Side-chain changes in a minibinder designed against a DUF6922 domain-containing protein

The target was a bacterial DUF6922 domain-containing protein.

Target sequence: MAILIKKIGGREYAYLAYRQGKKVVHKYLGPASNPQVMQKMRETAEGKEVPDKFLSLFWDTAPSSIDLKTNSRYVIERVLEIGGLDAVQWLQRIYPTKIIIEICNTSRKISHKSKNFWRIWFGYTY

Starting binder sequence: DYEQMLLDLDLLIIIVKQKNVSKKKRKKAIKKIKKLKKEAKKQMKLNPNDPKAISEFGIYVNNQLKDIFDMLLEQ

Here is the predicted structure of the unmutated complex.
């Protein structure tokens, strides 16, 4: 899912783009100047927040202080080191798998045991 | 949830069968993963809708899997 902004006649219009089978569907949300449309864009701009079921992985950090965009390396490293398969599948919904693999290969904060397991897993599922 | 966990464990058994390691290591790893499957089925009966129990068991399973694959790839 992604937010698409179209400029028509100097105005901006927001659409939600998502896959339905082999087609990409655009659902009109409204003018980008509308506060309710802005709120919907924030709600549909995927993983802004760590899901409640994974908050225990970040026990040392206030949830409101985790920015999934600017703190992406920290989030990925924590999940790879102490998270389960469901947490890694969540990561793959919000980060490109190529980036997750790159961090797995290069990070000094991820144990050899965790690197071995995730390399095998991604080798079969990516 | 437990159903997805059981499917993931079945896939991991397939992965182990394809690894180029000794037959002894493959058999040992598969036995351990099958034991985790039995434990997961038991947990499903005991705590079918307890999100905290599911999460804690998932962490336990993941730690066991990391140990299993560490043993499997040991030189």
């Amino acid at each position: 899912m992604a937010i698409l902004i179209k400029k028509i006649g100097g105005r901006e219009y927001a659409y939600l783009a998502y896959r339905q089978g082999k087609k990409v569907v655009h659902k009109y949300l409204g003018p980008a100047s509308n506060p309710q449309v802005m709120q919907k864009m924030r709600e549909t701009a995927e993983g802004k927040e760590v899901p409640d079921k994974f908050l225990s992985l970040f026990w040392d950090t206030a949830p409101s202080s985790i920015d999934l965009k600017t703190n992406s390396r920290y989030v990925i490293e924590r999940v790879l080191e102490i998270g389960g398969l469901d947490a890694v599948q969540w990561l793959q919904r919000i980060y490109p798998t190529k980036i997750i693999i790159e961090i797995c290969n290069t990070s000094r904060k991820i144990s050899h045991k965790s690197k071995n397991f995730w390399r095998i897993w991604f080798g079969y599922t990516y | 949830d437990y159903e997805q966990m059981l499917l993931d464990l079945d896939l991991l058994i397939i992965i182990v069968k394809q690894k180029n390691v000794s037959k002894k290591k493959r058999k040992k790893a598969i036995k351990k993963i099958k034991k985790l499957k039995k434990e997961a089925k038991k947990q499903m009966k005991l705590n079918p809708n307890d999100p905290k129990a599911i999460s804690e068991f998932g962490i336990y399973v993941n730690n066991q899997l990391k140990d299993i694959f560490d043993m499997l790839l040991e030189q």

All structures and outcomes described here were predicted by computation, and none was measured experimentally.

The first mutant carried I15->M in helix 1 of the binder, where the isoleucine lay against target Y124. Relative to the baseline (the best design so far, here the starting binder), it was predicted to diminish binding sharply. No reliable bound arrangement emerged. Methionine is also hydrophobic, so the compact, branched shape of isoleucine may have mattered.

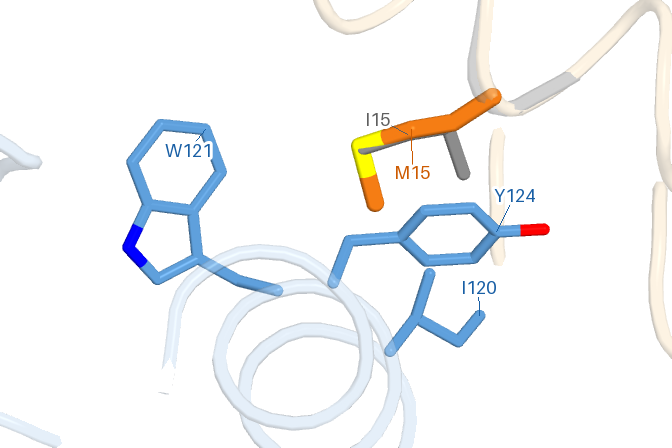
I15->M overlaid on the baseline pose near target I120, W121 and Y124, with the old side chain gray, the new one orange and target residues blue. Here and below, any dashes link polar atoms that lie close in one sampled model; the discussion ignores those that don't recur across predictions.

K66->E replaced a helix 3 lysine that hydrogen-bonded to target S114 and the backbone of L80 and E81, while resting against K113, S114 and F117. A large loss of binding was predicted, and the binder could not be placed with confidence. Glutamate cannot donate hydrogen bonds and would probably be repelled by the backbone carbonyls that suit lysine.

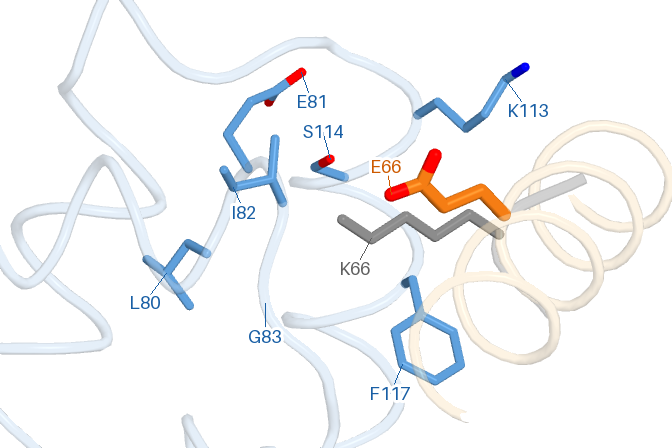
K66->E overlaid on the baseline pose, with target L80, E81, K113, S114 and F117.

K66->Y/L73->I altered the same lysine together with a helix 3 leucine that contacted target N116 and I120. The pair was predicted to diminish binding greatly and gave no dependable pose. A rigid, neutral tyrosine seemed a poor substitute for the lysine, although the two effects could not be separated.

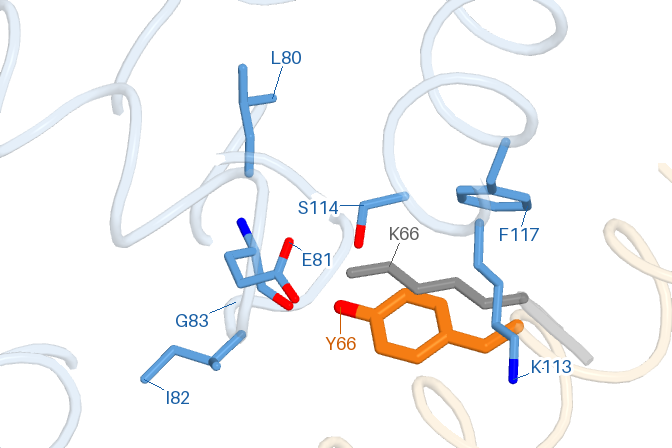
K66->Y overlaid on the baseline pose, among target L80, E81, K113, S114 and F117.

K66->L put a nonpolar side chain where the lysine had reached target L80, E81 and S114. Predicted binding fell steeply, and the placement was uncertain. Because leucine adds no opposing charge, this suggested that losing the lysine's reach and amino group was damaging in itself.

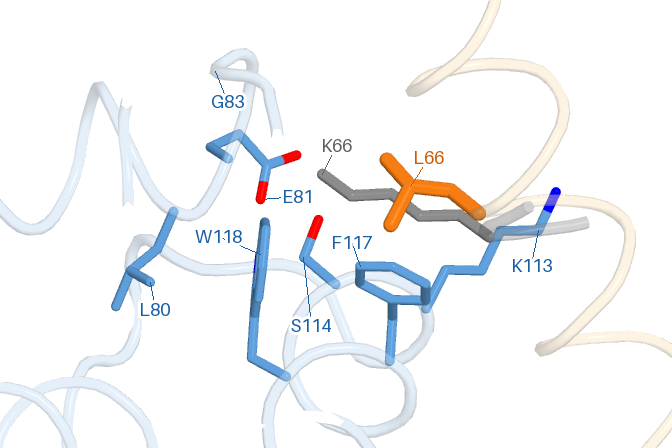
K66->L with target L80, E81, S114, F117 and W118.

In K66->I/D67->E, the lysine was changed along with the neighboring aspartate, which formed a salt bridge with target K113. This mutant was expected to bind far more weakly, and no trustworthy complex was obtained. Glutamate preserved the charge at 67, so the missing lysine was the likelier cause, though this was not isolated.

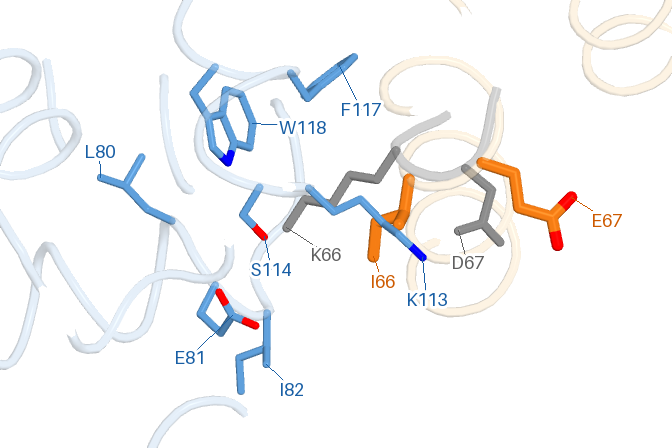
K66->I/D67->E overlaid on the baseline pose, beside target L80, E81, K113, S114 and F117.

I15->A/F69->G shortened the binder residue facing target Y124 and removed a helix 3 ring that lay against target F117 and I120. Together they were predicted to diminish binding severely, leaving the pose unresolved. Both gave up hydrophobic surface, and glycine may also have loosened the helix.

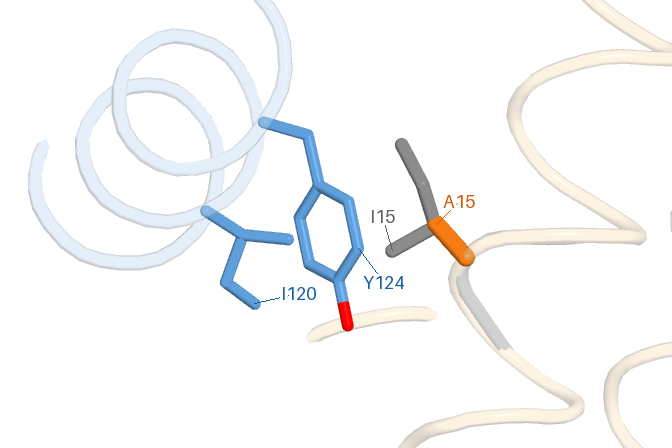
I15->A overlaid on the baseline pose, near target I120 and Y124.

Q4->L/I15->E combined two helix 1 changes, at a glutamine that only grazed target Q89 and at the isoleucine next to target Y124. The prediction was for much weaker binding, with no convincing placement. A carboxylate would plausibly be unwelcome in the nonpolar environment of position 15, but the part played by Q4->L remained unknown.

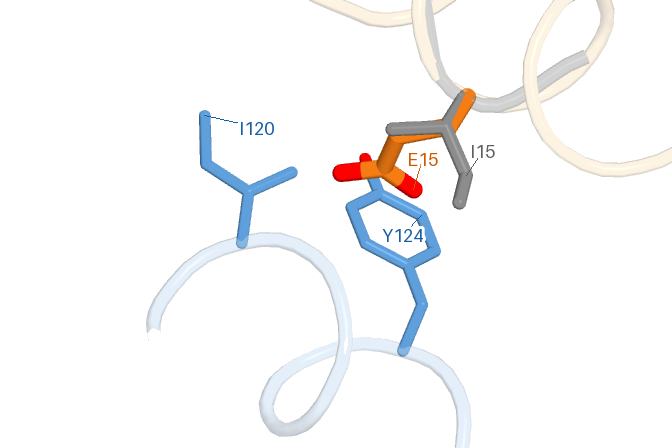
I15->E overlaid on the baseline pose, with target I120 and Y124.

D67->W exchanged the binder's salt-bridge partner for target K113 for a large aromatic residue. On its own, it was predicted to diminish binding drastically. The complex could not be modelled reliably, so the lost charge pairing and the added bulk both remained possible explanations.

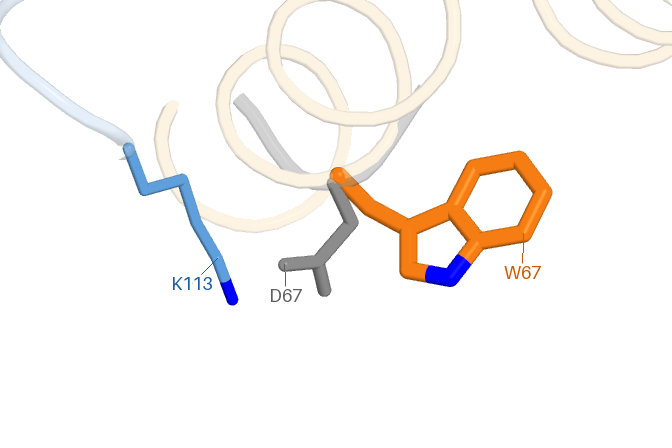
D67->W overlaid on the baseline pose, next to target K113.

N62->Q/K66->Y lengthened a helix 3 asparagine that hydrogen-bonded to the backbone of target G83 and touched G84, and replaced the lysine bonded to target L80, E81 and S114. Modelled binding dropped far below the baseline, without a secure pose. Loss of the lysine could have accounted for this, so little was learned about glutamine at 62.

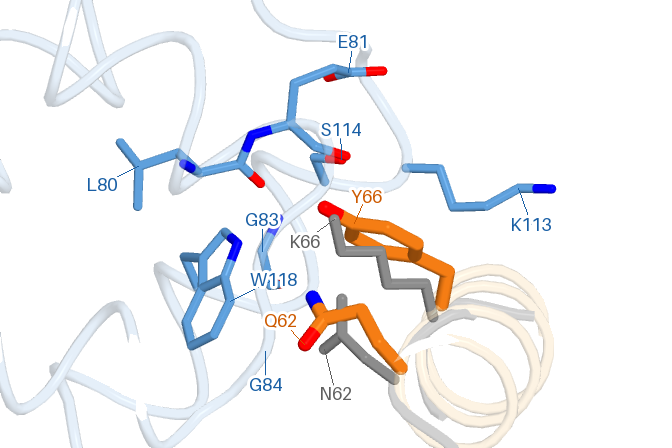
N62->Q/K66->Y overlaid on the baseline pose, with target L80, E81, G83, G84 and S114.

L12->F/K66->H enlarged a helix 1 leucine that sat against target F117 and W121, and put histidine in place of the hydrogen-bonding lysine. The combination was predicted to diminish binding heavily, and the binder's position was left in doubt. Histidine can donate hydrogen bonds but is shorter and mostly neutral, so it probably could not stand in for lysine. The effect of L12->F was not separable.

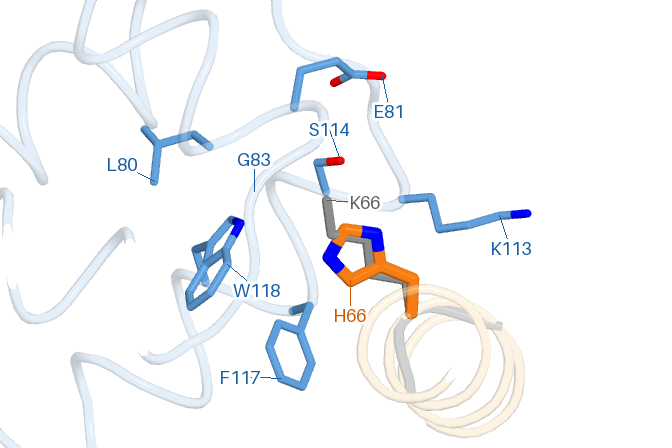
K66->H overlaid on the baseline pose, among target L80, E81, K113, S114 and F117.

Q18->M/L65->A changed a helix 1 glutamine at the fringe of target Y124 and a helix 3 leucine in contact with target F117. Predicted binding was essentially unchanged, and the starting binder remained the baseline. M18 settled against Y124, whereas A65 hardly reached F117. Binder Q4 gained contact with target D86 and binder I15 with W121, but binder D8 came near the like-charged D86. Binder L12 and N62 lost their packing with target W121 and G84, respectively. The gains and losses may have cancelled.

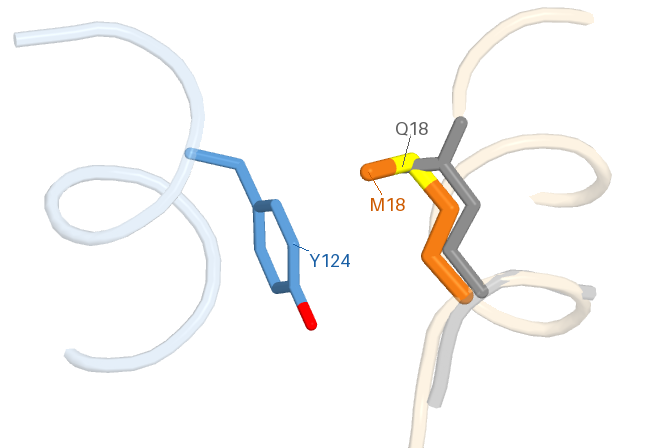
Q18->M beside target Y124, with the baseline binder overlaid on the mutant's pose.

N62->V placed a small, branched side chain where asparagine had bonded to the backbone of target G83 and touched G84. It was predicted to boost binding, and this mutant became the baseline. The pose shifted, and V62 nestled against target G84, L85 and W118. The hydrogen bond was gone, but nonpolar contact with the leucine and tryptophan apparently more than repaid it.

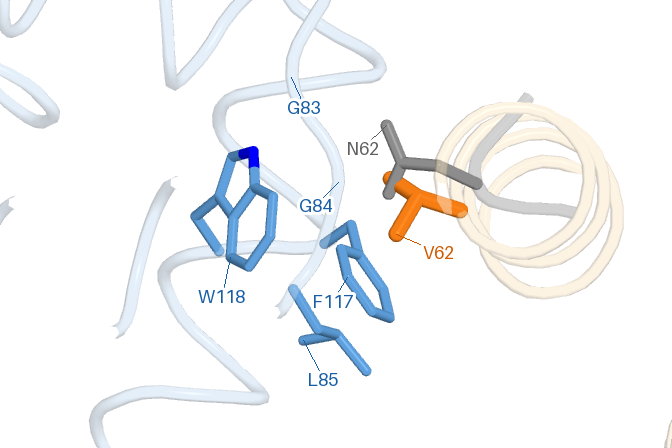
N62->V with target G83, G84, L85, F117 and W118.

F69->I, made on the V62 baseline, replaced the ring lying against target F117 and I120. The prediction showed no appreciable difference in binding, and the change was not kept. I69 contacted the same target residues, suggesting that hydrophobic bulk mattered more here than aromaticity.

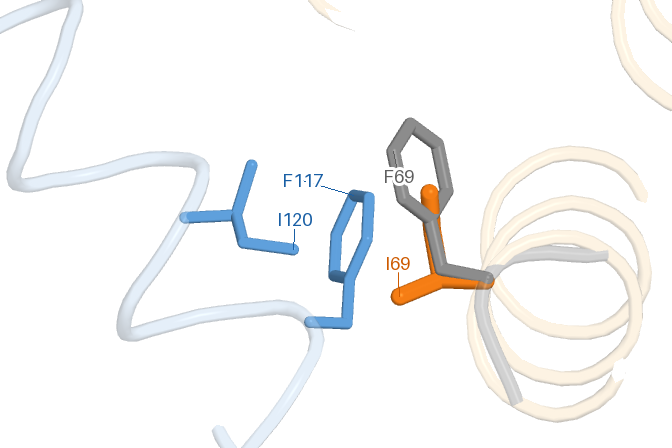
F69->I beside target F117 and I120.

K32->E/K41->R altered two helix 2 lysines, neither in consistent contact with the target. Binding was predicted to stay about level, and the baseline stood. The new residues also stayed clear of the target, which probably explained why even a charge reversal was tolerated.

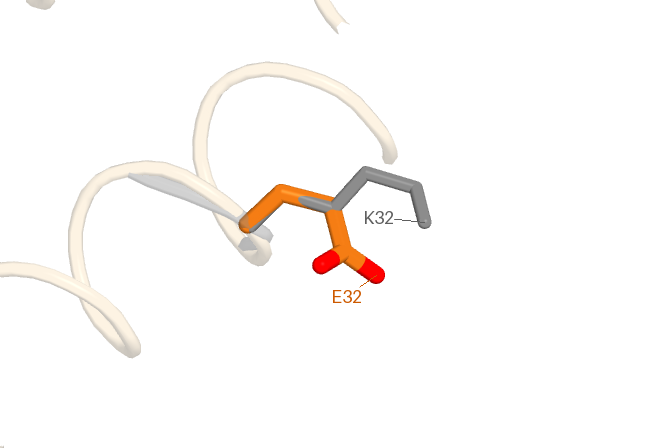
K32->E with the baseline binder overlaid on the mutant's pose and no target residue near enough to draw.

I59->T introduced a hydroxyl at a helix 3 position that lightly brushed target L57, I82, G83 and G84. This was predicted to diminish binding, so isoleucine was retained. T59 kept only faint contact with I82 and G84. A smaller, more polar residue may have covered this nonpolar patch less well, though such marginal contacts did not fully explain the result.

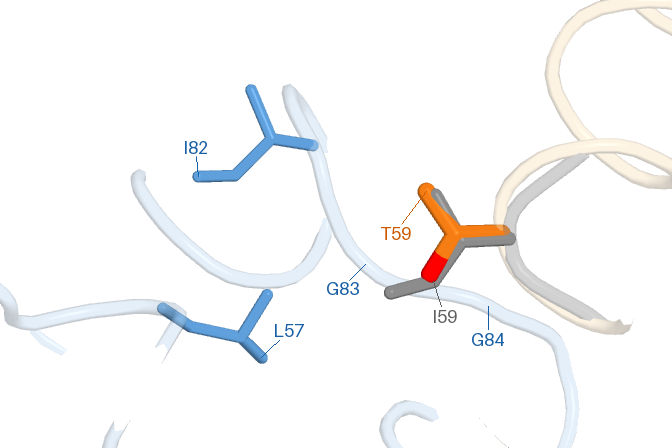
I59->T near target L57, I82, G83 and G84.

K19->L/L73->E changed a loop lysine following helix 1 and a helix 3 leucine, both of which touched target I120 in the baseline. The pair was predicted to boost binding and was carried forward with V62. In a shifted pose, L19 lay against target Y124, and E73 contacted and hydrogen-bonded to target H112. Binder Q18 also gained contact with Y124, binder I59 met target G83, and binder F69 formed a backbone hydrogen bond with target N116. Leucine plausibly suited the aromatic ring and glutamate the histidine, but neither change could be credited alone.

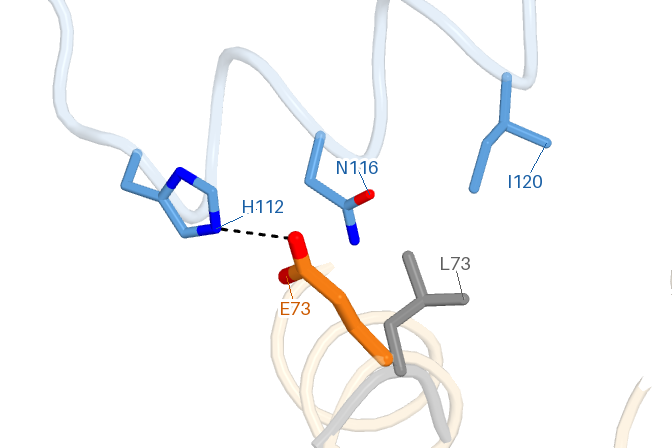
L73->E with target H112, N116 and I120.

L12->F/D70->P altered the binder leucine against target F117 and W121 and a helix 3 aspartate that contacted target K113. Against the updated baseline, it was predicted to diminish binding greatly and was discarded. F12 kept the leucine's partners and added target L85, while P70 scarcely reached K113. Binder V62 gained contact with F117, but binder D8 lost W121, and binder E73 left target H112 for a hydrogen bond with N116. Proline probably distorted helix 3, although phenylalanine at 12 was never tested alone and may have contributed.

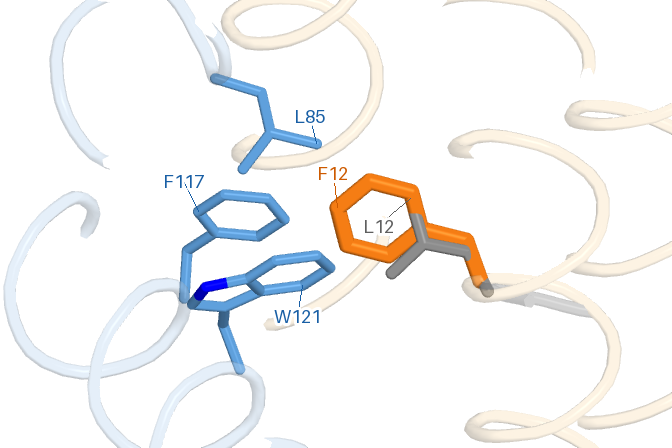
L12->F near target L85, F117 and W121, with the baseline binder overlaid on the mutant's pose.

The best design overall carried K19->L/N62->V/L73->E. It had a confidently modelled interface and was predicted to bind far better than the starting binder.

Final binder sequence: DYEQMLLDLDLLIIIVKQLNVSKKKRKKAIKKIKKLKKEAKKQMKLNPNDPKAISEFGIYVVNQLKDIFDMLEEQ

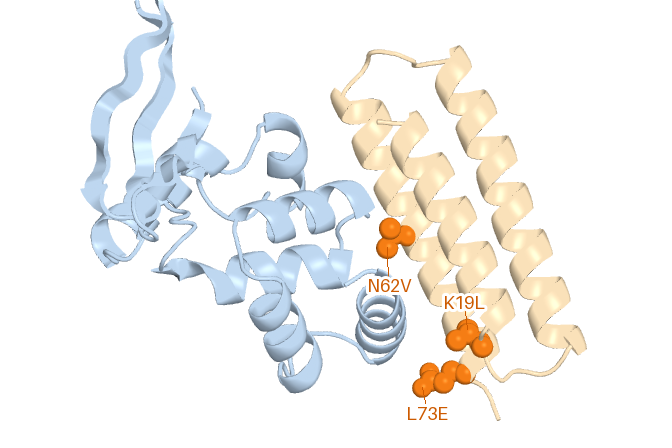
The final complex, with the target pale blue, the binder pale orange and the side chains that differ from the start as orange spheres.

The predictions favored a binder that used helices 1 and 3 to cover the target's hydrophobic L85, F117, W118, I120, W121 and Y124. On the binder, this meant leucines at 11 and 12 against W121, isoleucine at 15 and leucine at 19 against Y124, and valine at 62 against G84, L85 and W118. Isoleucine was preferred to threonine at 59, and either phenylalanine or isoleucine served at 69.

Among the polar contacts, the predictions most clearly favored binder K66, whose amino group could reach target S114 and the backbone of L80 and E81; every mutant lacking it fared far worse. They also favored aspartate at 67 opposite target K113 and, in combination with L19, glutamate at 73 opposite target H112. In the final model, binder D8 and S55 added hydrogen bonds to target Q89 and the backbone of K53, but neither was varied. The predictions argued against replacing binder K66 or I15, against tryptophan at 67 and, less certainly because they came with other changes, against glycine at 69, proline at 70 and phenylalanine at 12.